The target is a bacterial FeoA-like domain-containing protein: MFRNAEETGQSNIRPLSLIKAGENVKLISIAGGQQLQARMLALGLLPGTSMEVLKNRSDGPVIIIVKGSRLVLGRGMSQDIMVC

The starting binder is a nanobody of 122 residues: QVQLQESGGGLVQAGGSLRLSCAASGTIGSIELMGWYRQAPGKERELVASIDSDGRGAYADSVKGRFTISRDNAKNTVYLQMNSLKPEDTAVYYCAVFIPNPVIPGRLIRYWGQGTQVTVSS

Backbone model:
Amino acid sequence: MFRNAEETGQSNIRPLSLIKAGENVKLISIAGGQQLQARMLALGLLPGTSMEVLKNRSDGPVIIIVKGSRLVLGRGMSQDIMVC
Amino acid sequence: QVQLQESGGGLVQAGGSLRLSCAASGTIGSIELMGWYRQAPGKERELVASIDSDGRGAYADSVKGRFTISRDNAKNTVYLQMNSLKPEDTAVYYCAVFIPNPVIPGRLIRYWGQGTQVTVSS
Repeated sequence: MFRNAEETGQSNIRPLSLIKAGENVKLISIAGGQQLQARMLALGLLPGTSMEVLKNRSDGPVIIIVKGSRLVLGRGMSQDIMVC
Repeated sequence: QVQLQESGGGLVQAGGSLRLSCAASGTIGSIELMGWYRQAPGKERELVASIDSDGRGAYADSVKGRFTISRDNAKNTVYLQMNSLKPEDTAVYYCAVFIPNPVIPGRLIRYWGQGTQVTVSS
């Protein structure tokens, strides 16, 4: 279960590409085929993974921190990753 | 499955407003997320707004404060109210809906509309 059905204020599901720099989010789901799944697995990005968005400007890649490592995600990939 | 029908595009002067609509029909279970994307000539398709099943919207910085996404759950329809339009908003706008994969937890199936042209003249 990736959505909290209880009365918490944390259930705003958004694509990663819309998350402001400085926010901490958790990966909930992905929208994509096997190629996206394979790339995310190779990066250690699974449902439940916590991440911090370091940079997210509309003219560049999204940069996140996962378990202390910086990952650079393309704009397209970040639009297919749903977080809360 | 799922068909998406977009409407509301057109030509408008800078500073003007348009309201896009996208109705989803077909075999629809639950819609986890709905969104509006746009693609200008020579550019990649970009997500400009999303709305979750509880009606909470999120926006790209380039449209925040000017665009408002909303949904009518009874009609399975998503709207994009676009105010204070700029020539830079000129693009083909696509709606998308995201439905949970019935077999694979944590996976979503995305369906696209065919797009509607928005042209903002200076």

Residues are numbered sequentially along each chain, not by an antibody scheme. The site spans the target's strand residues Ile13 to Pro15, Ile28 to Ile30 and Met82, nearby loops, and helical residues including Leu18, Gln37, Gln79 and Asp80. The nanobody meets it with all three CDRs and part of its framework.

All structures here are models, so every effect on binding is a prediction rather than a measurement. Each variant is built on, and compared with, the incumbent, the best design so far.

## Variant 1: S50T/R56M

Once S50T/R56M is in the sequence, predicted affinity is about the same. Both CDR2 positions keep their partners: Thr50 rests on the target's Pro15, and Met56 on its Asn12. The framework gives up some contact with the target's Gln79, at no evident net cost. Arginine's charge seems dispensable at 56, but the starting design remains the incumbent.

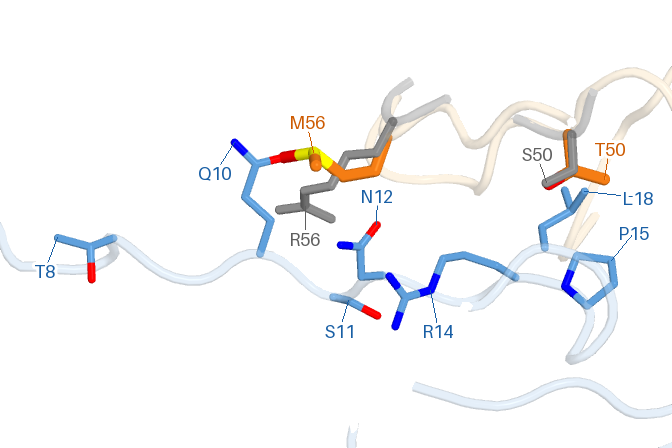
S50T/R56M near the target's Asn12 and Pro15, with old side chains gray, new ones orange and target residues blue. Each close-up shows one of several predicted models, with close polar atoms joined by dashes; only those that persist from model to model count as bonds in the text.

## Variant 2: D52N

The sequence containing D52N is predicted to bind more loosely. In CDR2, Asp52 only grazes the target's Ser11, Asn12 and Ile13, whereas Asn52 hydrogen-bonds to the Ser11 backbone. A new bond is therefore no guarantee of improvement. The lost negative charge may matter, but the contacts do not explain the decline.

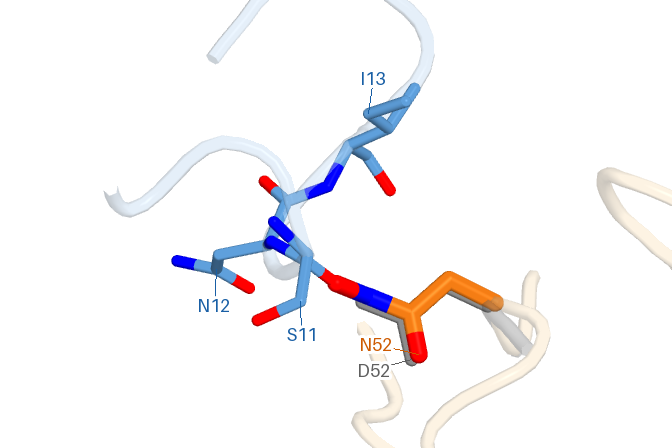
D52N beside the target's Ser11, Asn12 and Ile13.

## Variant 3: R56Q/L108Y/R110N

If the binder is given R56Q/L108Y/R110N, it is expected to bind far worse. No reliable bound arrangement emerges. In the incumbent, Arg56 touches the target's Asn12, while in CDR3 Leu108 covers its Ser29, Ala31 and Met82, and Arg110 forms a salt bridge with its Asp80. Neutral asparagine cannot supply that charge pairing, a plausible cost, though no swap is isolated.

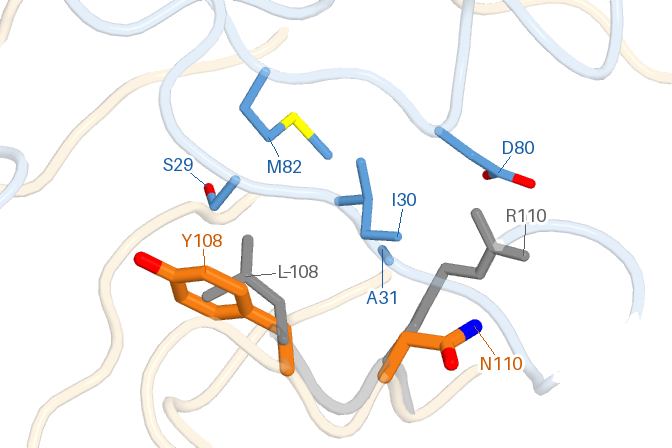
L108Y and R110N laid onto the incumbent's pose, near the target's Ser29 to Ala31, Asp80 and Met82.

## Variant 4: R56G/G57D

The R56G/G57D mutant is predicted to bind much less avidly than the incumbent. Gly56 has no side chain to lay against the target's Asn12, and position 57 makes no lasting contact before or after. The framework's Asp61 gains a salt bridge with the target's Lys20, to no avail. Moving a glycine may disturb the shape of CDR2, something contacts alone would not reveal.

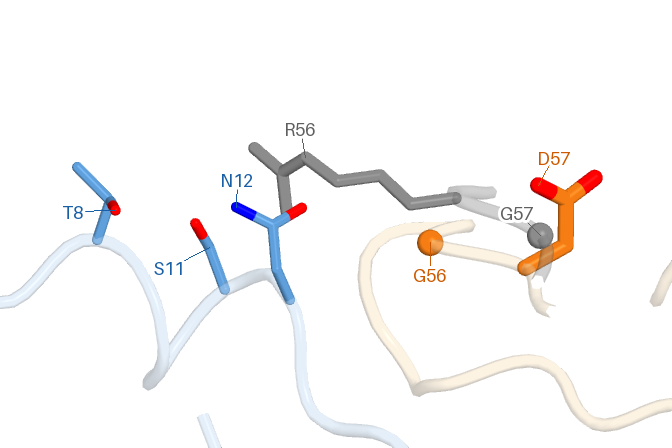
R56G/G57D with the target's Thr8, Ser11 and Asn12.

## Variant 5: G57P

With G57P, predicted binding holds roughly steady. Proline, like glycine, stays clear of the target, although the framework's Tyr37 slips off the target's Gln79. Since so rigid a residue is tolerated, glycine's flexibility at 57 appears unnecessary. The incumbent stays.

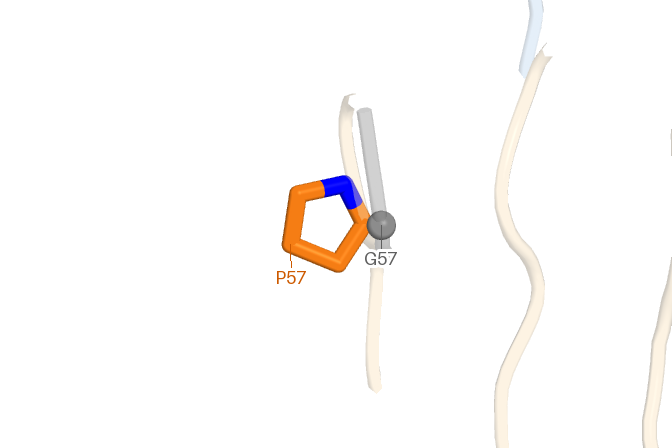
G57P, with no target residue close enough to be drawn.

## Variant 6: E32L/R110K

After E32L/R110K, the binder is predicted to bind more tightly. In CDR1, Glu32 hardly reaches the target's Ile13, but Leu32 packs against it, giving a hydrophobic side chain a matching neighbor. Lys110 preserves the salt bridge with the target's Asp80. The new packing is the more obvious explanation, though the swaps are not tested apart. This variant becomes the incumbent.

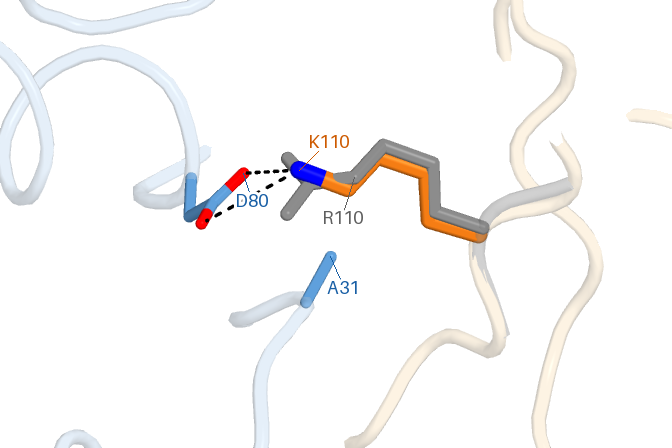
R110K with the target's Ala31 and Asp80.

## Variant 7: S50L/R56S/L108V

Once S50L/R56S/L108V is introduced, affinity is expected to be much lower. The model finds no convincing way to seat the binder. Leucine may crowd the target's Pro15, where the small Ser50 fits. The shorter Ser56 may fall short of its Asn12, and Val108 of the patch around its Ser29 and Met82. Without a dependable structure, these remain guesses.

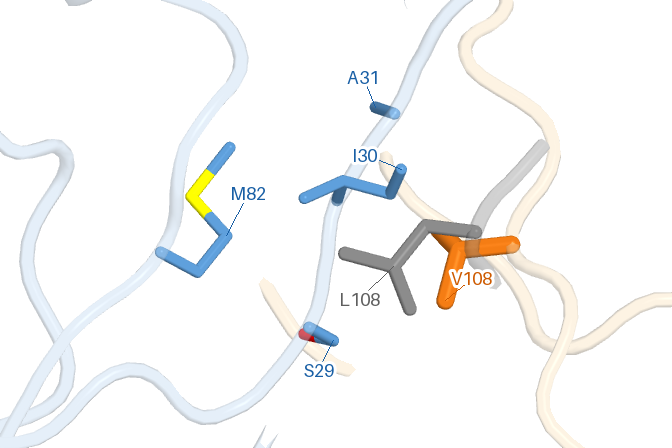
L108V laid onto the incumbent's pose, by the target's Ser29 to Ala31 and Met82.

## Variant 8: A58F/L108H

The sequence containing A58F/L108H is predicted to bind far more loosely. His108 keeps leucine's contacts and adds hydrogen bonds to the target's Ser29 and the backbone of its Ile30 and Ala31. In CDR2, Ala58 lies against the target's Arg14 and Leu18, while Phe58 trades Leu18 for Asn12.

Elsewhere, the binder's Arg56 gains a hydrogen bond to the target's Asn12, but Ser50, Asp52 and Phe98 lose their holds on the target's Pro15, Ile13 backbone and Ala31, respectively. The bulky ring may displace CDR2, and burying a polar histidine may cost more than its bonds repay.

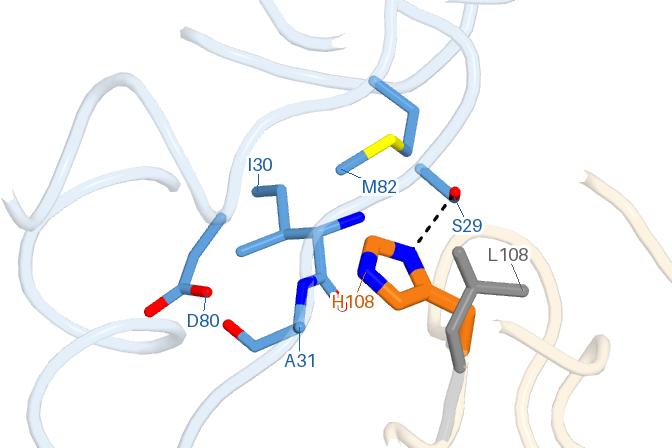
L108H among the target's Ser29, Ile30, Ala31, Asp80 and Met82.

## Variant 9: S50G/R107L

Given S50G/R107L, the binder is expected to bind much worse. Gly50 abandons the target's Pro15 and merely brushes its Leu18. In CDR3, Leu107 retains arginine's packing on the target's Ile30 and Gln37 but cannot hydrogen-bond to Gln37. Either loss could be responsible.

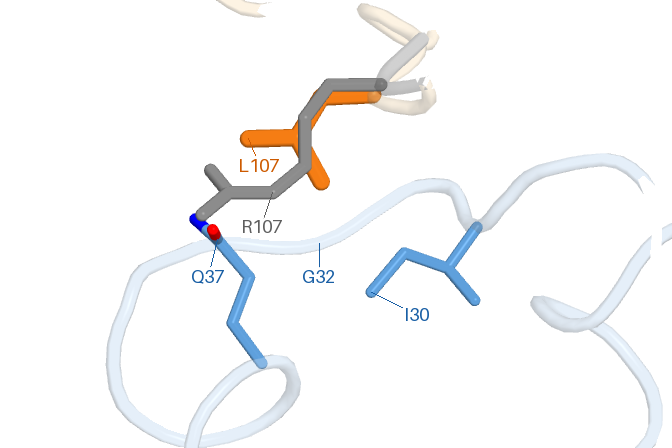
R107L with the target's Ile30, Gly32 and Gln37.

## Variant 10: R107V

The R107V mutant is predicted to bind more avidly than the incumbent. Valine keeps only the packing against the target's Gln37, giving up both the hydrogen bond and the Ile30 contact. The contacts do not account for the gain, though a compact, branched residue may favor an extended CDR3 backbone.

Since that hydrogen bond is dispensable, suspicion in the previous variant shifts toward S50G, although leucine itself could fit poorly at 107. R107V is carried forward.

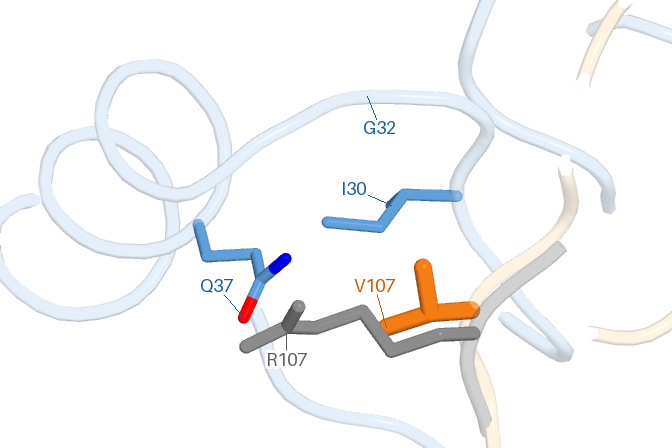
R107V with the target's Ile30, Gly32 and Gln37.

## Variant 11: L33S/Y59S/L108V

With L33S/Y59S/L108V, predicted binding deteriorates sharply. In CDR1, Leu33 spans the target's Pro15 and Met82, whereas Ser33 scarcely reaches Met82. Val108 keeps the backbone hydrogen bond with the target's Ile30 but packs only on Ala31. Position 59 skims the target's Leu18 with either residue. Shrinking both leucines probably leaves a hydrophobic surface poorly covered.

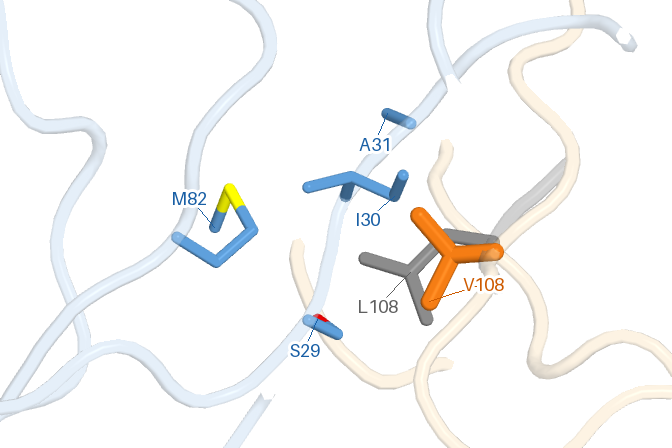
L108V beside the target's Ser29 to Ala31 and Met82.

## Variant 12: V107P/L108R/K110P

After V107P/L108R/K110P, the binder is expected to bind far more loosely. No trustworthy complex is obtained. Prolines could distort the stretch of CDR3 that pairs with the target's Ile30, Arg108 brings charge to a largely nonpolar patch, and Pro110 cannot form the salt bridge to the target's Asp80. Any of these might suffice.

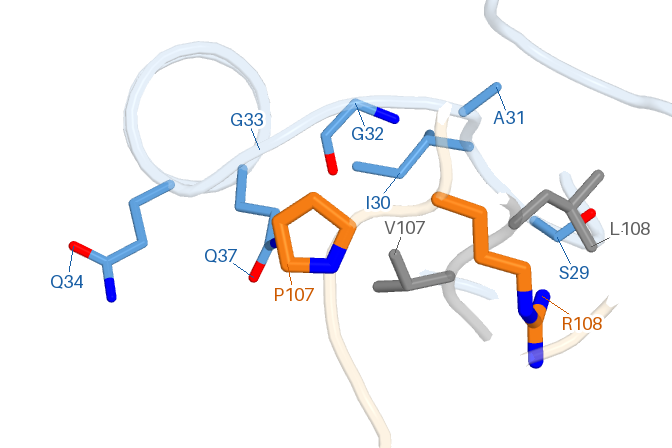
V107P and L108R laid onto the incumbent's pose, along the target's Ser29 to Gln34 and Gln37.

## Variant 13: D52T/L108I

Once D52T/L108I is in place, predicted affinity is much lower. The incumbent's Asp52 hydrogen-bonds to the backbone of the target's Asn12 and Ile13, while Thr52 only packs on Ile13. Ile108 still touches the target's Ser29 and Ala31 but loses Met82 and Ile30, including the backbone bond.

The binder's Leu32 picks up the target's Gln10, but Leu33, Arg56 and Val107 all shed contacts. Isoleucine branches closer to the backbone than leucine, so shape may matter at 108, although the loss of aspartate could equally be the cause.

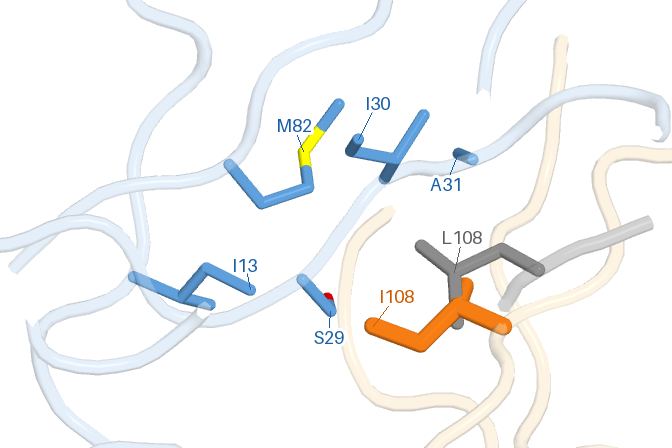
L108I with the target's Ile13, Ser29 to Ala31 and Met82.

## Variant 14: L33Q/L108S

The sequence containing L33Q/L108S is expected to bind much more loosely. Gln33 retains the target's Met82 but leaves its Pro15. Ser108 keeps the backbone bond with the target's Ile30 and adds a hydrogen bond to its Ser29, yet forfeits leucine's packing. The binder's Leu32 and Phe98 gain contacts with the target's Met82 and Asp80, respectively. Even so, polar residues seem poor substitutes for this pair of leucines.

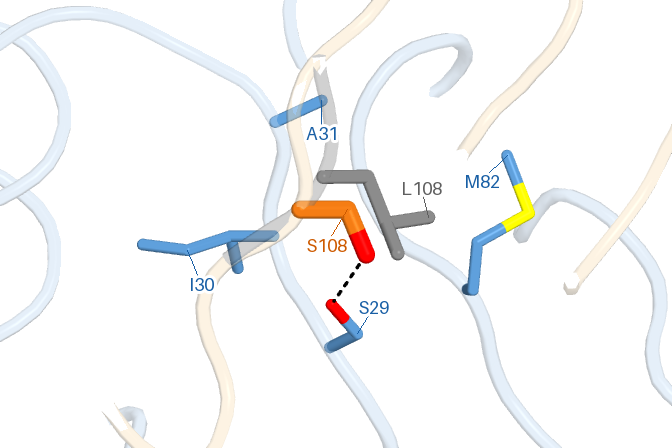
L108S near the target's Ser29 to Ala31 and Met82.

## Variant 15: F98I

If the binder is given F98I, it is predicted to bind worse. In CDR3, Ile98 touches the target's Ala31 and Met82 just as Phe98 does, but its neighbors change. The binder's Leu33 leaves Met82, and Gly106 exchanges its backbone bond with the target's Ile30 for one to Ser29. The aromatic ring may therefore help position the surrounding loops.

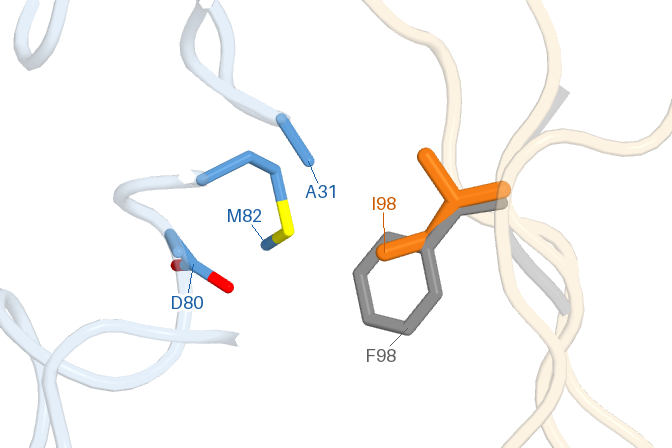
F98I with the target's Ala31, Asp80 and Met82.

## Variant 16: G106Y/L108Y

The G106Y/L108Y mutant is expected to bind less avidly than the incumbent. Both CDR3 positions keep their backbone bonds with the target's Ile30. Tyr106 adds packing on the target's Pro47, and Tyr108 covers its Ser29, Ala31 and Met82, losing only the packing on Ile30. These modest changes do not clearly explain the decline, though two large rings may strain the fit.

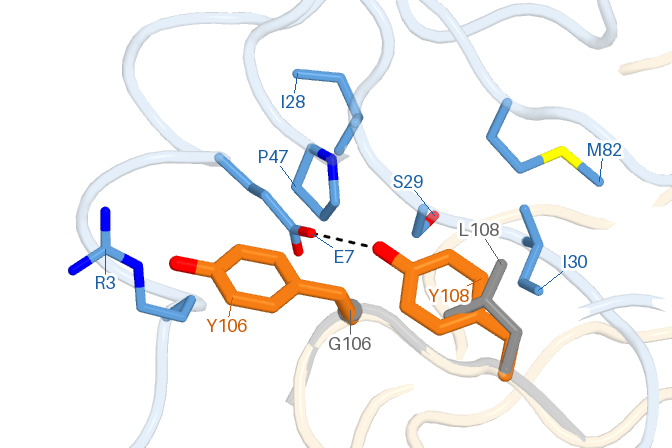
G106Y/L108Y with target residues including Ile28 to Ile30, Pro47 and Met82.

## Variant 17: G55L/R56N/G106H

With G55L/R56N/G106H, predicted binding improves. His106 keeps the backbone bond with the target's Ile30, packs on its Pro47 and hydrogen-bonds to its Ile28 backbone, a bond that neither glycine nor tyrosine makes. In CDR2, Asn56 maintains the contact with the target's Asn12, and position 55 still has no regular partner. The binder's Leu108 loses the target's Met82. Histidine offers the clearest explanation, but it is not tested alone. All three swaps enter the incumbent.

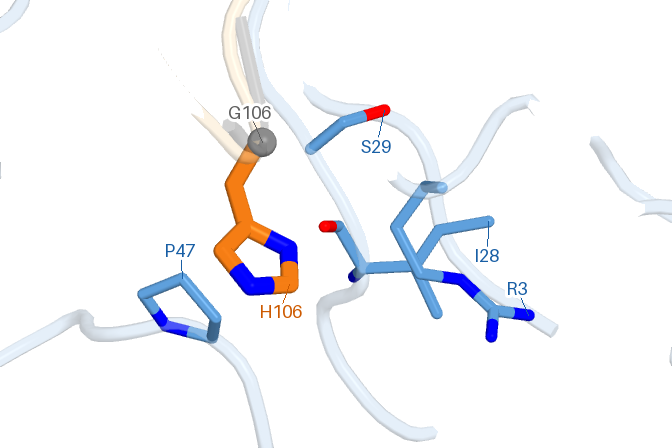
G106H with the target's Arg3, Ile28, Ser29 and Pro47.

## Variant 18: A58Y/P100S/P102E

After A58Y/P100S/P102E, the binder is predicted to bind more loosely. Tyr58 packs on the target's Asn12 and Arg14 and hydrogen-bonds to Asn12, but gives up Leu18. The binder's Leu33 and Ser50 leave the target's Pro15, and Asn56 leaves Asn12. This echoes Phe58, suggesting that a ring here unseats its neighbors.

In CDR3, Ser100 loses proline's contact with the target's Phe2, while position 102 remains unengaged. Removing both prolines may also loosen the loop.

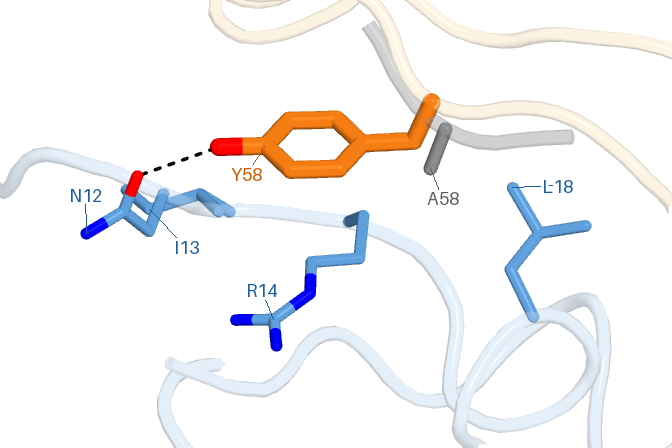
A58Y with the target's Asn12, Ile13, Arg14 and Leu18.

## What the target wants

The best design is variant 17, which carries E32L/G55L/R56N/G106H/R107V/R110K. Its modeled interface is confident, and it is predicted to bind far better than the start.

Its sequence is: QVQLQESGGGLVQAGGSLRLSCAASGTIGSILLMGWYRQAPGKERELVASIDSDLNGAYADSVKGRFTISRDNAKNTVYLQMNSLKPEDTAVYYCAVFIPNPVIPHVLIKYWGQGTQVTVSS

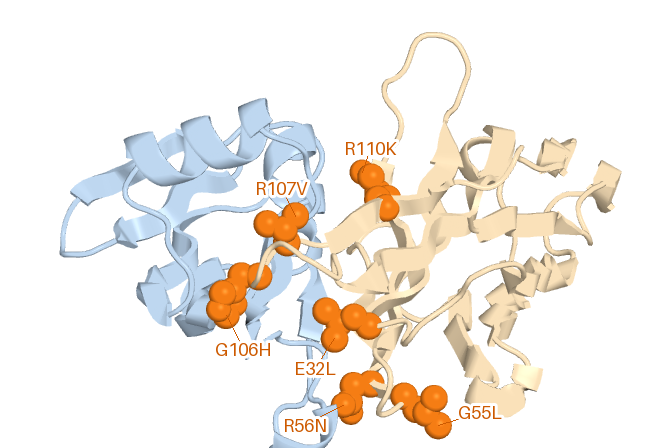
The final complex, with the target pale blue, the binder pale orange and side chains that differ from the start as orange spheres.

The predictions favor a CDR3 whose backbone pairs with the target's Ile30 at binder positions 106 and 108. Histidine at 106 reaches the target's Ile28 and Pro47, compact valine suits 107, and a positive residue at 110 meets the target's Asp80. Leucine is the safest choice at 108: every variant replacing it fares worse, although each also carries other swaps.

They also favor hydrophobic cover for the target's Ile13, Pro15, Ala31 and Met82, supplied by the binder's Leu32, Leu33 and Phe98. In CDR2, they support serine or threonine at 50, aspartate at 52 and a small residue at 58, while 56 accepts several side chains that reach the target's Asn12. The framework's Tyr37 and Leu47 lie against the target's Gln79, but neither is varied.

The modeled outcomes argue against aromatic bulk at binder position 58, stripping the side chain from 50 or 56, prolines in the stretch from 107 to 110, and trading the leucines at 33 and 108 for smaller or polar residues, even when the exchange adds hydrogen bonds.